Fitting a nanobody to an archaeal BrnT family toxin

The chemical problem on this archaeal BrnT family toxin is one of mixed character. Its strands expose greasy isoleucine, valine and phenylalanine side chains, with histidine, arginine, lysine and asparagine close by. A nanobody has to cover the nonpolar surface without stranding polar groups that give up their water. All structures and binding outcomes here are computed predictions, and none comes from an assay.

The target sequence is: MPDWKNIKLLYGDNTLDHIARHRVSLSEVHNVFDGFFIPYRINVNGALRYFVLGESYGRVLVVILEPSGTNEMLLITAFDAPDSKKKLYRGKLKSE

The starting nanobody, our initial running best, is: EVQLVESGGGLVQAGGSLRLSCVASGITSGLDYAAWYRQPPGNERDWVATIEDDKISYADSVKGRFTVSRDNAKNTLYLQMNSLEPEDTATYYCWDIPEFIWGQGTLVTVSS

Folding the sequences together gives this model.
């Protein structure tokens, strides 16, 4: 189980260009992990991924991570959450 | 409501080809983050291929034989399967990553 408060994000230039196509900055990705977020484990590419639902100042985001070491997470992509997940996130946030 | 429907499965001889379709309804962003999985009879679901925007990845067992493509205007993900082998026999599922939803699957049977 990751120590989510101490994760280290790893990324290359291609990843930053990719999330920029979704109008997501690296600082917005970091903001997700500074607040309330909900990680889900998913299997993609035959490997473990984390689908992380969180926000940056009201903007609900999905961040996709691949574990790559002790508390190291490779940033795969990030994008605006679909409406169903925005509702889920906001409902969970209120019950916190 | 978001829904995925796979089609195009059937019985085919070894060495043959099939093209599977996964049609999405209710998805606002298209199938930009989606995958194909398969479940052989009596086994667990195995990853086949993933599309992440412009990046397509394949399991080693299908590389060179299977090709993923999509048509976002039709909200459809495709899996072209060539040089089919009996080991490719499985129910094939598509999966939309942002919505966490699966289709009901389409059966592919490859006979010798």
């Amino acid at each position: 189980m990751p120590d989510w408060k101490n994760i280290k994000l790893l990324y290359g230039d291609n990843t930053l260009d990719h999330i920029a196509r979704h109008r997501v900055s690296l600082s917005e990705v970091h903001n997700v992990f500074d607040g309330f977020f909900i990680p889900y484990r998913i299997n993609v590419n035959g490997a473990l991924r984390y689908f992380v639902l969180g926000e940056s100042y009201g903007r609900v985001l999905v961040v996709i991570l691949e574990p790559s070491g002790t508390n190291e997470m490779l940033l795969i992509t990030a994008f605006d959450a679909p409406d169903s997940k925005k509702k889920l996130y906001r409902g969970k946030l209120k019950s916190e | 409501e978001v829904q995925l429907v796979e089609s195009g499965g059937g019985l085919v001889q070894a060495g043959g080809s099939l093209r599977l379709s996964c049609v999405a309804s209710g998805i606002t962003s298209g199938l930009d983050y989606a995958a194909w999985y398969r479940q052989p009879p009596g086994n667990e679901r195995d990853w086949v291929a993933t599309i992440e925007d412009d990046k397509i990845s394949y399991a080693d067992s299908v590389k060179g034989r299977f090709t993923v493509s999509r048509d976002n205007a039709k909200n459809t993900l495709y899996l072209q399967m060539n040089s089919l082998e009996p080991e490719d026999t499985a129910t094939y599922y598509c999966w939309d990553i942002p919505e966490f939803i699966w289709g009901q699957g389409t059966l592919v049977t490859v006979s010798s």

Numbering is sequential along each chain, with no antibody scheme applied. Mutations are always in the binder.

Carrying E52D+F100S, the binder is predicted to bind better than the starting design. In CDR2, Glu52 only grazes the target, whereas the shorter Asp52 hydrogen-bonds to the target's His18. In CDR3, Phe100 lies against the target's Tyr40, Ile42, Phe51 and Lys85, while Ser100 merely brushes the last two, and the binder's Trp95 loses Ile42. The new bond or the shed bulk could be responsible. Both mutations go forward.

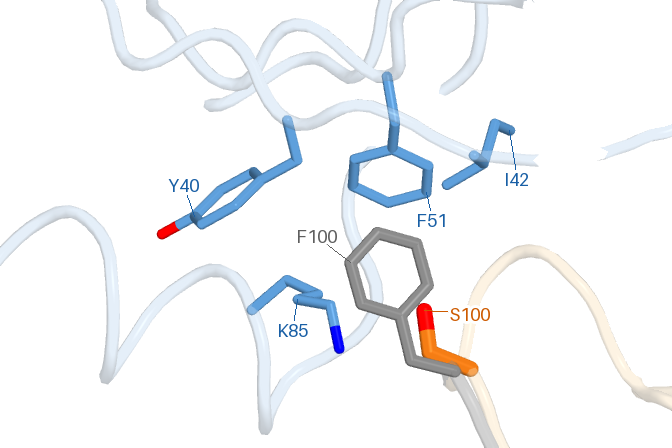
F100S beside the target's Tyr40, Ile42, Phe51 and Lys85, with the old side chain gray, the new one orange and target residues blue. Dashes in these pictures mark polar contacts in a single prediction; only those that persist from model to model count as bonds in the text.

If Y33P+E99N is applied next, predicted binding falls steeply, leaving no reliable pose. Tyr33 in CDR1 had hydrogen-bonded to the target's Arg49 and covered Ile64, Thr77 and Phe79. Glu99 in CDR3 had rested on the target's Pro82, bonding to Ser84 and, through backbone, to Lys85. Proline lacks the aromatic ring and asparagine the charge and reach, so either could be at fault.

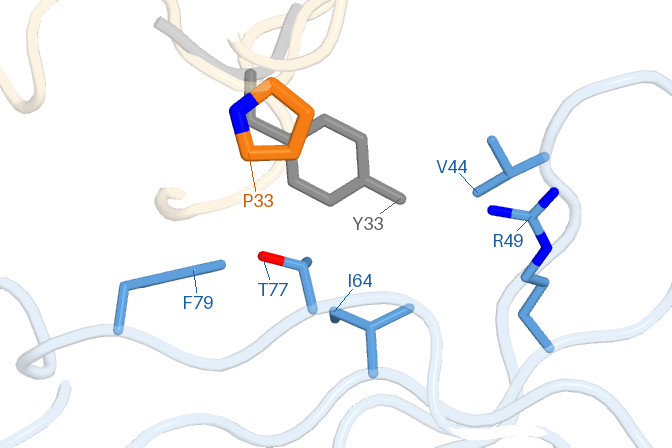
Y33P with the target's Arg49, Ile64, Thr77 and Phe79.

Our model estimates that S100L boosts binding. Leucine settles against the target's Phe51 and Lys85, which serine hardly reaches, plausibly suiting both the ring and the lysine's hydrocarbon stem. The binder's Trp95 also regains Ile42, and its Tyr37 gains a hydrogen bond to the target's Asn43. Leu100 joins the running best.

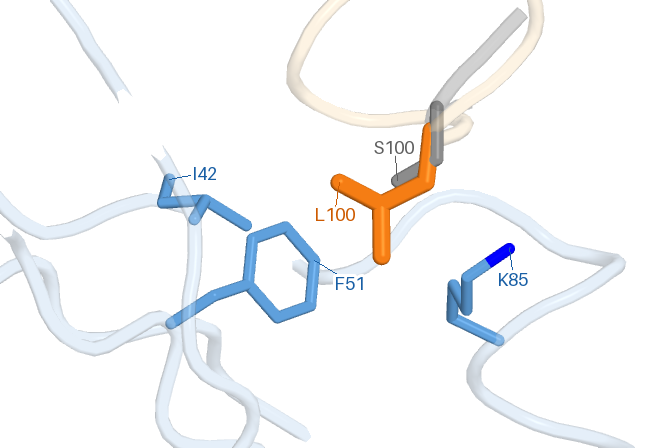
S100L with the target's Ile42, Phe51 and Lys85.

The next round evaluates Y33I+P98N, which is predicted to bind far more weakly than the running best. No trustworthy pose emerges. The pair removes both the Tyr33 ring and Pro98, a CDR3 residue seated on the target's Phe79 and Pro82. Disturbing Phe79's cover from both loops may be too much, though we cannot divide the blame.

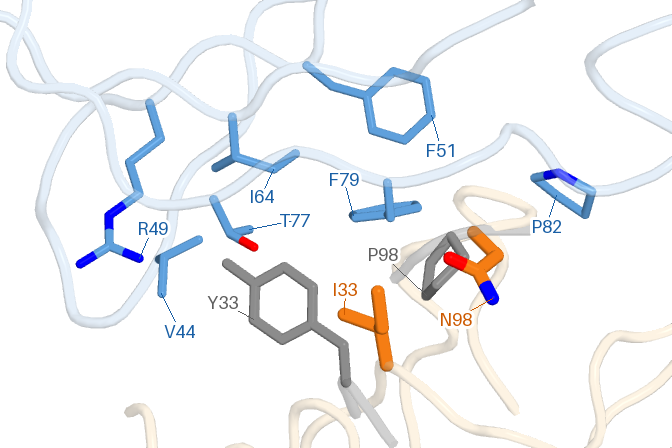
Y33I+P98N with the target's Arg49, Ile64, Phe79 and Pro82.

Taken alone, I97V may well bind about as tightly as the running best, by prediction. In CDR3, Ile97 touches the target's Val44; valine touches Phe51 instead, while the binder's Thr50 picks up Val44. It looks like an even exchange of nonpolar contacts, and Ile97 stays.

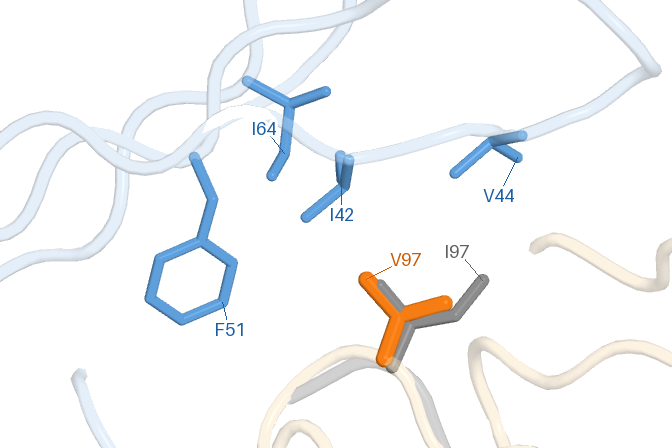
I97V with the target's Val44 and Phe51.

With T50Y, the binder is expected to bind worse than the running best. Thr50 in CDR2 hydrogen-bonds to the target's Asn45, whereas tyrosine leans on Val44 and Asn45 without that bond. Presumably the added surface does not repay the loss of a well-placed hydroxyl.

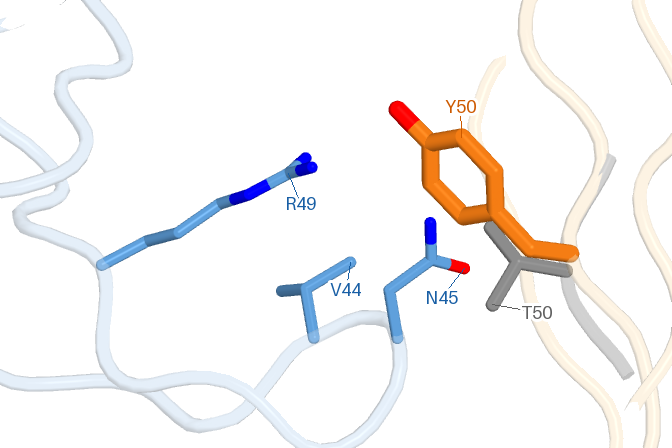
T50Y with the target's Val44, Asn45 and Arg49.

Apply Y33D+W95A, and computed binding drops sharply. The model cannot place this variant with confidence. Trp95 in CDR3 had spread across the target's Ile42, Asn43 and Val44, which alanine could scarcely do, while aspartate replaces the ring over Ile64 and Phe79 with a charge. This round cannot separate the two effects.

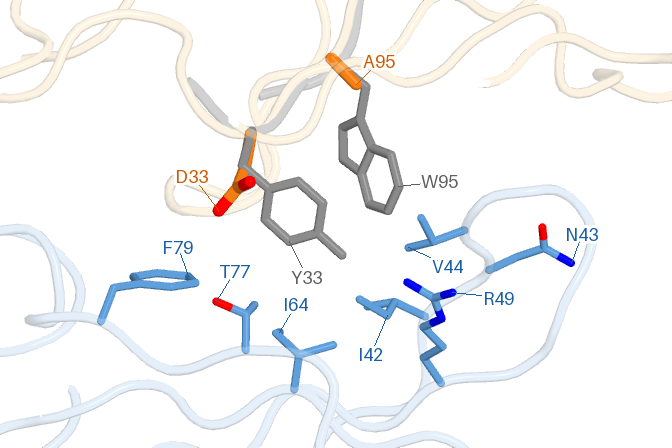
Y33D+W95A laid onto the earlier design's pose, with the target's Ile42, Val44, Ile64 and Phe79.

The model estimates that L100F greatly diminishes binding. Yet the restored phenylalanine keeps leucine's partners on the target, Phe51 and Lys85, and adds Tyr40 and Ile42. The contacts do not explain the loss; perhaps the rigid ring fits only at some cost to the loop. It also hints that removing Phe100 contributed to the opening round's gain.

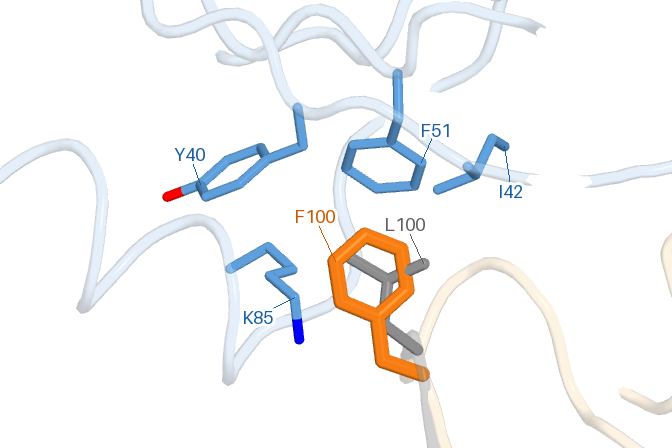
L100F with the target's Tyr40, Ile42, Phe51 and Lys85.

On evaluation, P98E is predicted to bind much more weakly than the running best. Glutamate still reaches the target's Phe79 but loses Pro82, and the binder's Asp53 gives up its hydrogen bond to the target's His22. Proline restricts its own backbone, so the mutation may loosen CDR3 as well as putting charge on a nonpolar surface.

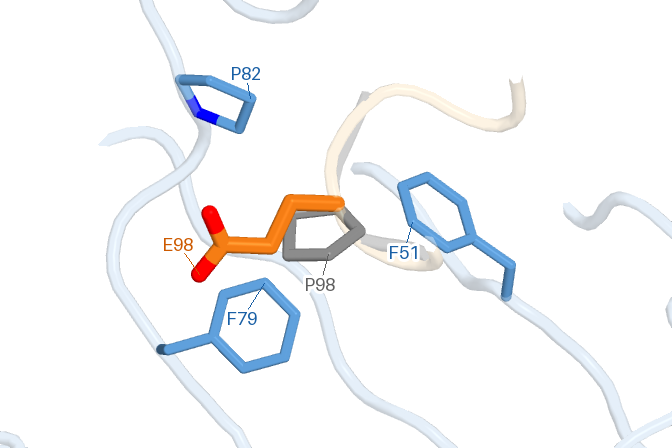
P98E with the target's Phe51, Phe79 and Pro82.

By itself, D53H may well bind less tightly than the running best, the model suggests. Asp53 in CDR2 sits against the target's His18 and hydrogen-bonds to His22, while histidine only rests against His22. A compact carboxylate is probably a better partner for these imidazoles than another imidazole.

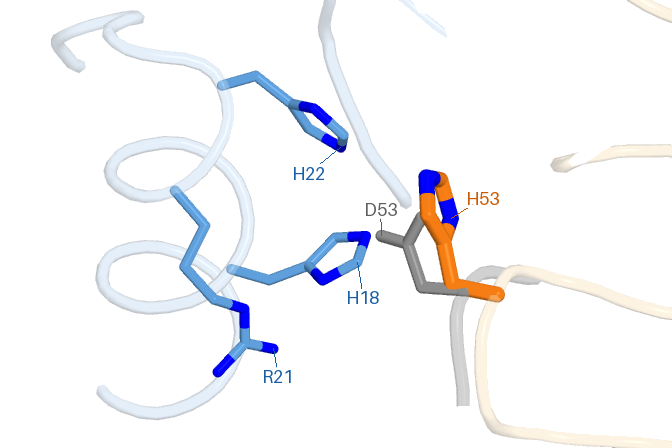
D53H with the target's His18, Arg21 and His22.

Carrying Y33L, the binder is predicted to bind worse than the running best. Leucine holds on to the target's Phe79 but loses tyrosine's contact with Ile64 and its hydrogen bond to Arg49. Being nonpolar seems to do only part of the job, with tyrosine's reach or hydroxyl supplying the rest.

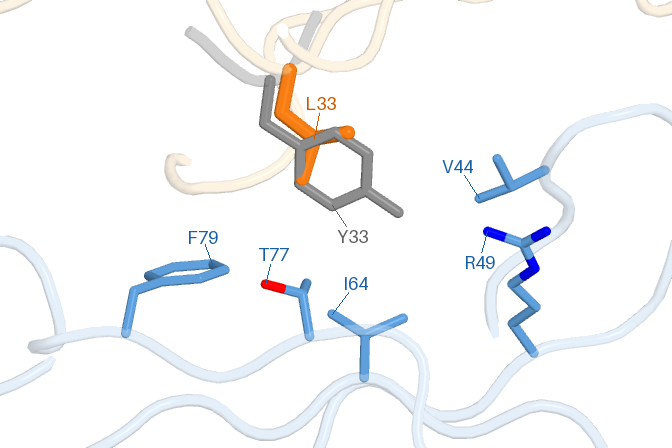
Y33L with the target's Arg49, Ile64 and Phe79.

If P98L is introduced, predicted binding goes down heavily. Leucine keeps both of proline's target partners, Phe79 and Pro82, and even adds Val62, so lost contact is no explanation. Since charged and greasy replacements both fare badly, I infer that proline's compact shape or backbone constraint is what counts.

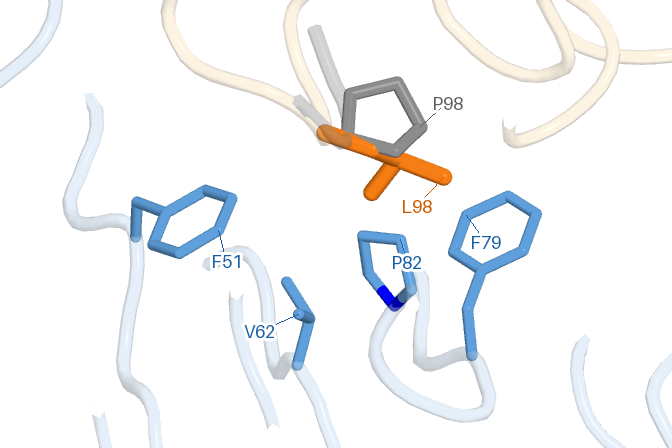
P98L with the target's Val62, Phe79 and Pro82.

Our model estimates that L100Y weakens binding severely. Leucine's fit against the target's Phe51 and Lys85 gives way to a complex with no dependable pose. Together with the phenylalanine result, this suggests that an aromatic ring is too bulky or too rigid here.

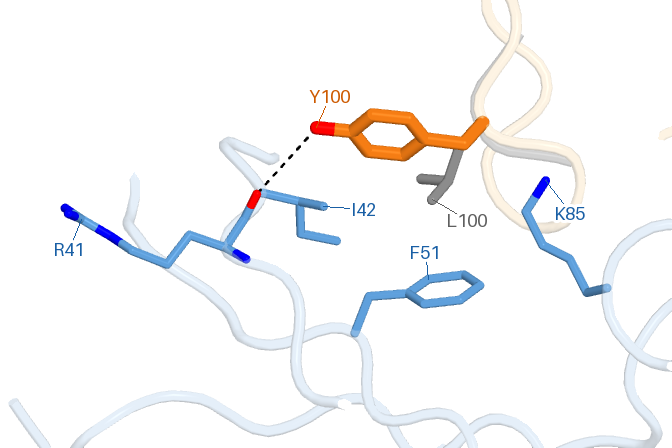
L100Y with the target's Ile42, Phe51 and Lys85.

Evaluated singly, Y33D is predicted to bind far more weakly than the running best. The pose is again uncertain, so this mutation suffices for a large loss without W95A. One might expect aspartate to pair with the target's Arg49, but it is probably too short, and it offers Ile64 and Phe79 a charge in place of a ring.

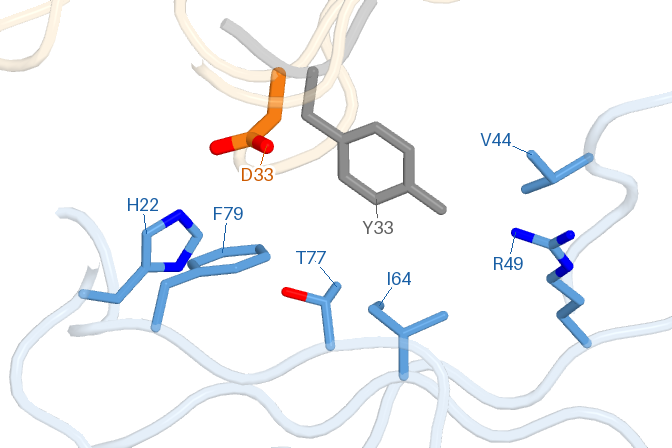
Y33D with the target's Arg49, Ile64, Thr77 and Phe79.

Taken together, E99K+L100F may well bind far less tightly than the running best, according to the model. There is no credible pose to inspect. Lysine reverses the charge where Glu99 meets the target's Ser84 and Lys85, which looks unfavorable. But Phe100 is already costly alone, so we learn little about position 99.

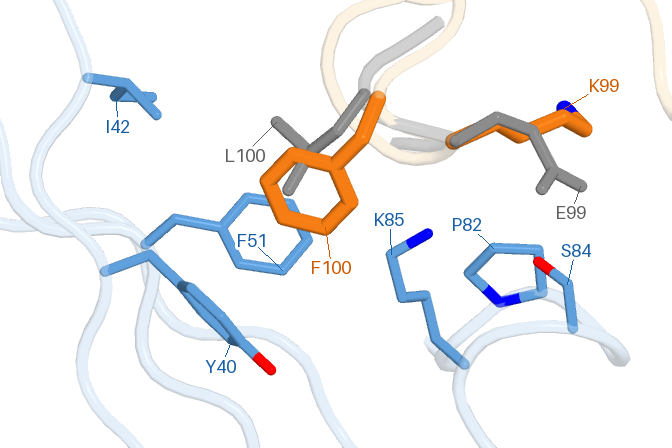
E99K+L100F laid onto the earlier design's pose, with the target's Phe51, Pro82, Ser84 and Lys85.

With P98W+E99W, the binder is expected to bind far worse than the running best. It finds no settled placement. Adjacent indoles replace the proline on the target's Phe79 and Pro82 and the glutamate bonded to Ser84. Crowding is plausible, although losing the proline could be enough.

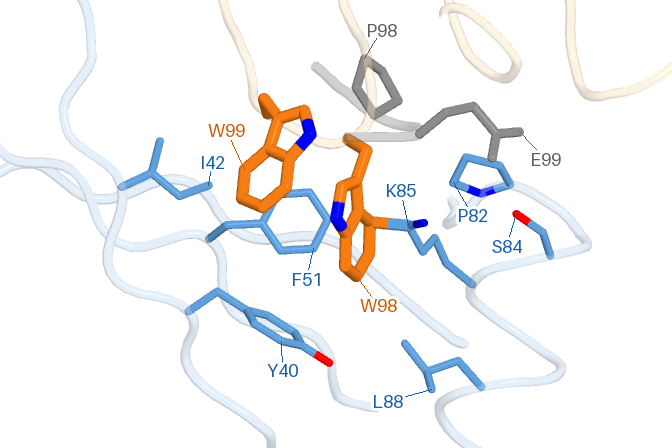
P98W+E99W with the target's Phe51, Pro82, Ser84 and Lys85.

If W95F is applied, predicted binding goes up. Tryptophan lies across the target's Ile42, Asn43 and Val44, whereas phenylalanine makes no persistent target contact. The binder's Tyr33 gains the target's Thr77, and its Tyr37 loses a hydrogen bond to Asn43. These changes hardly account for the gain; the smaller ring may let its neighbors seat better. Phe95 enters the running best.

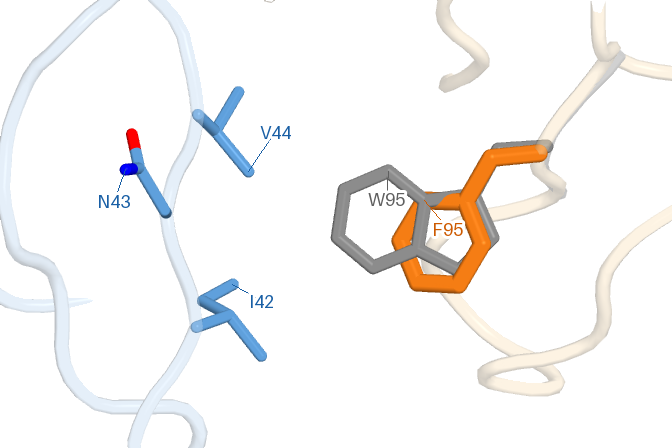
W95F with the target's Ile42, Asn43 and Val44.

The model estimates that D54T+P98F sharply reduces binding. It offers no convincing pose. Asp54 in CDR2 had only skimmed the target's Arg21, while Pro98 had been seated on Phe79 and Pro82. The earlier single mutations make proline's loss the likelier cause, but D54T is not tested alone.

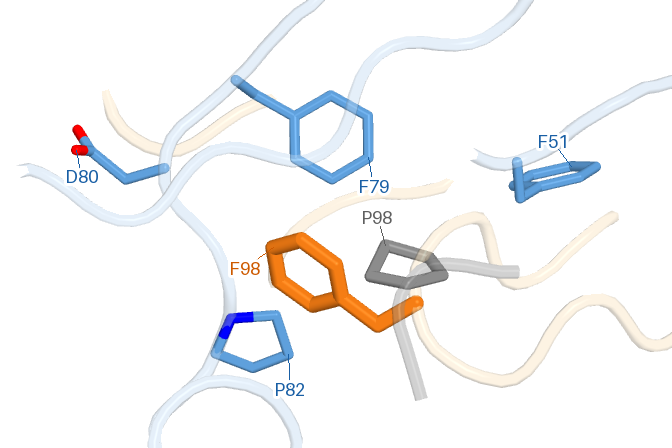
P98F with the target's Phe51, Phe79 and Pro82.

On evaluation, Y33S+S57T is predicted to bind much more weakly than the running best. Tyr33 covers the target's Ile64, Thr77 and Phe79, and serine keeps no lasting contact. In CDR2, Thr57 hydrogen-bonds to the target's Asn45, which Ser57 only grazes. The uncovered patch probably outweighs that bond, though neither mutation is isolated.

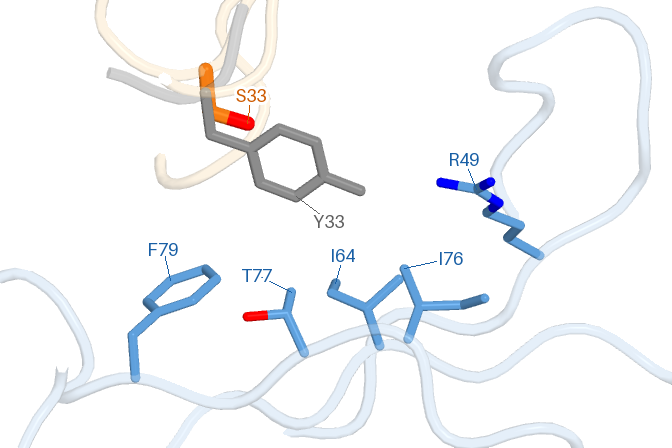
Y33S with the target's Ile64, Thr77 and Phe79.

The best design overall carries E52D+W95F+F100L, has a confidently modelled interface, and is predicted to bind far better than the start.

Its sequence is: EVQLVESGGGLVQAGGSLRLSCVASGITSGLDYAAWYRQPPGNERDWVATIDDDKISYADSVKGRFTVSRDNAKNTLYLQMNSLEPEDTATYYCFDIPELIWGQGTLVTVSS

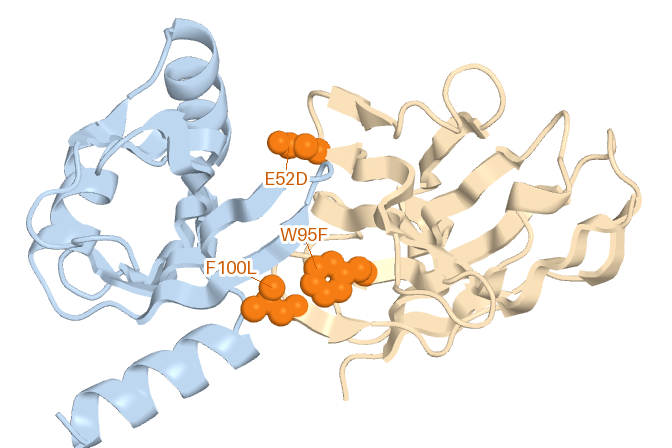
The final complex, with the target pale blue, the binder pale orange and the side chains changed from the start as orange spheres.

For this target, the predictions favor close fit over sheer contact. The binder's Tyr33 and Pro98 appear central, the tyrosine covering the target's Ile64, Thr77 and Phe79, and the proline meeting Phe79 and Pro82. Every variant replacing either fares worse. Tyr33 ends up without its bond to Arg49, so the ring probably matters most. Position 100 prefers a medium aliphatic, leucine, against the target's Phe51 and Lys85. Position 97 accepts isoleucine or valine, and position 95 does better with phenylalanine than tryptophan.

Around that core, the models favor short polar side chains: Thr50 bonding to the target's Asn45, and aspartates at 52 and 53 near its histidines, although Asp52 is never isolated and Asp53 has no steady contact in the final model. The binder's Glu99 bonds to the target's Ser84 and Lys85 and seems worth keeping, but is never changed alone. The unmutated framework contributes Tyr37, bonded to the target's Asn43 backbone, and Trp47, against Asn45 and Gly46. The predictions argue against smaller or charged residues at 33, replacing proline at 98, and rings at 50, 53 or 100, even when a replacement touches more of the target.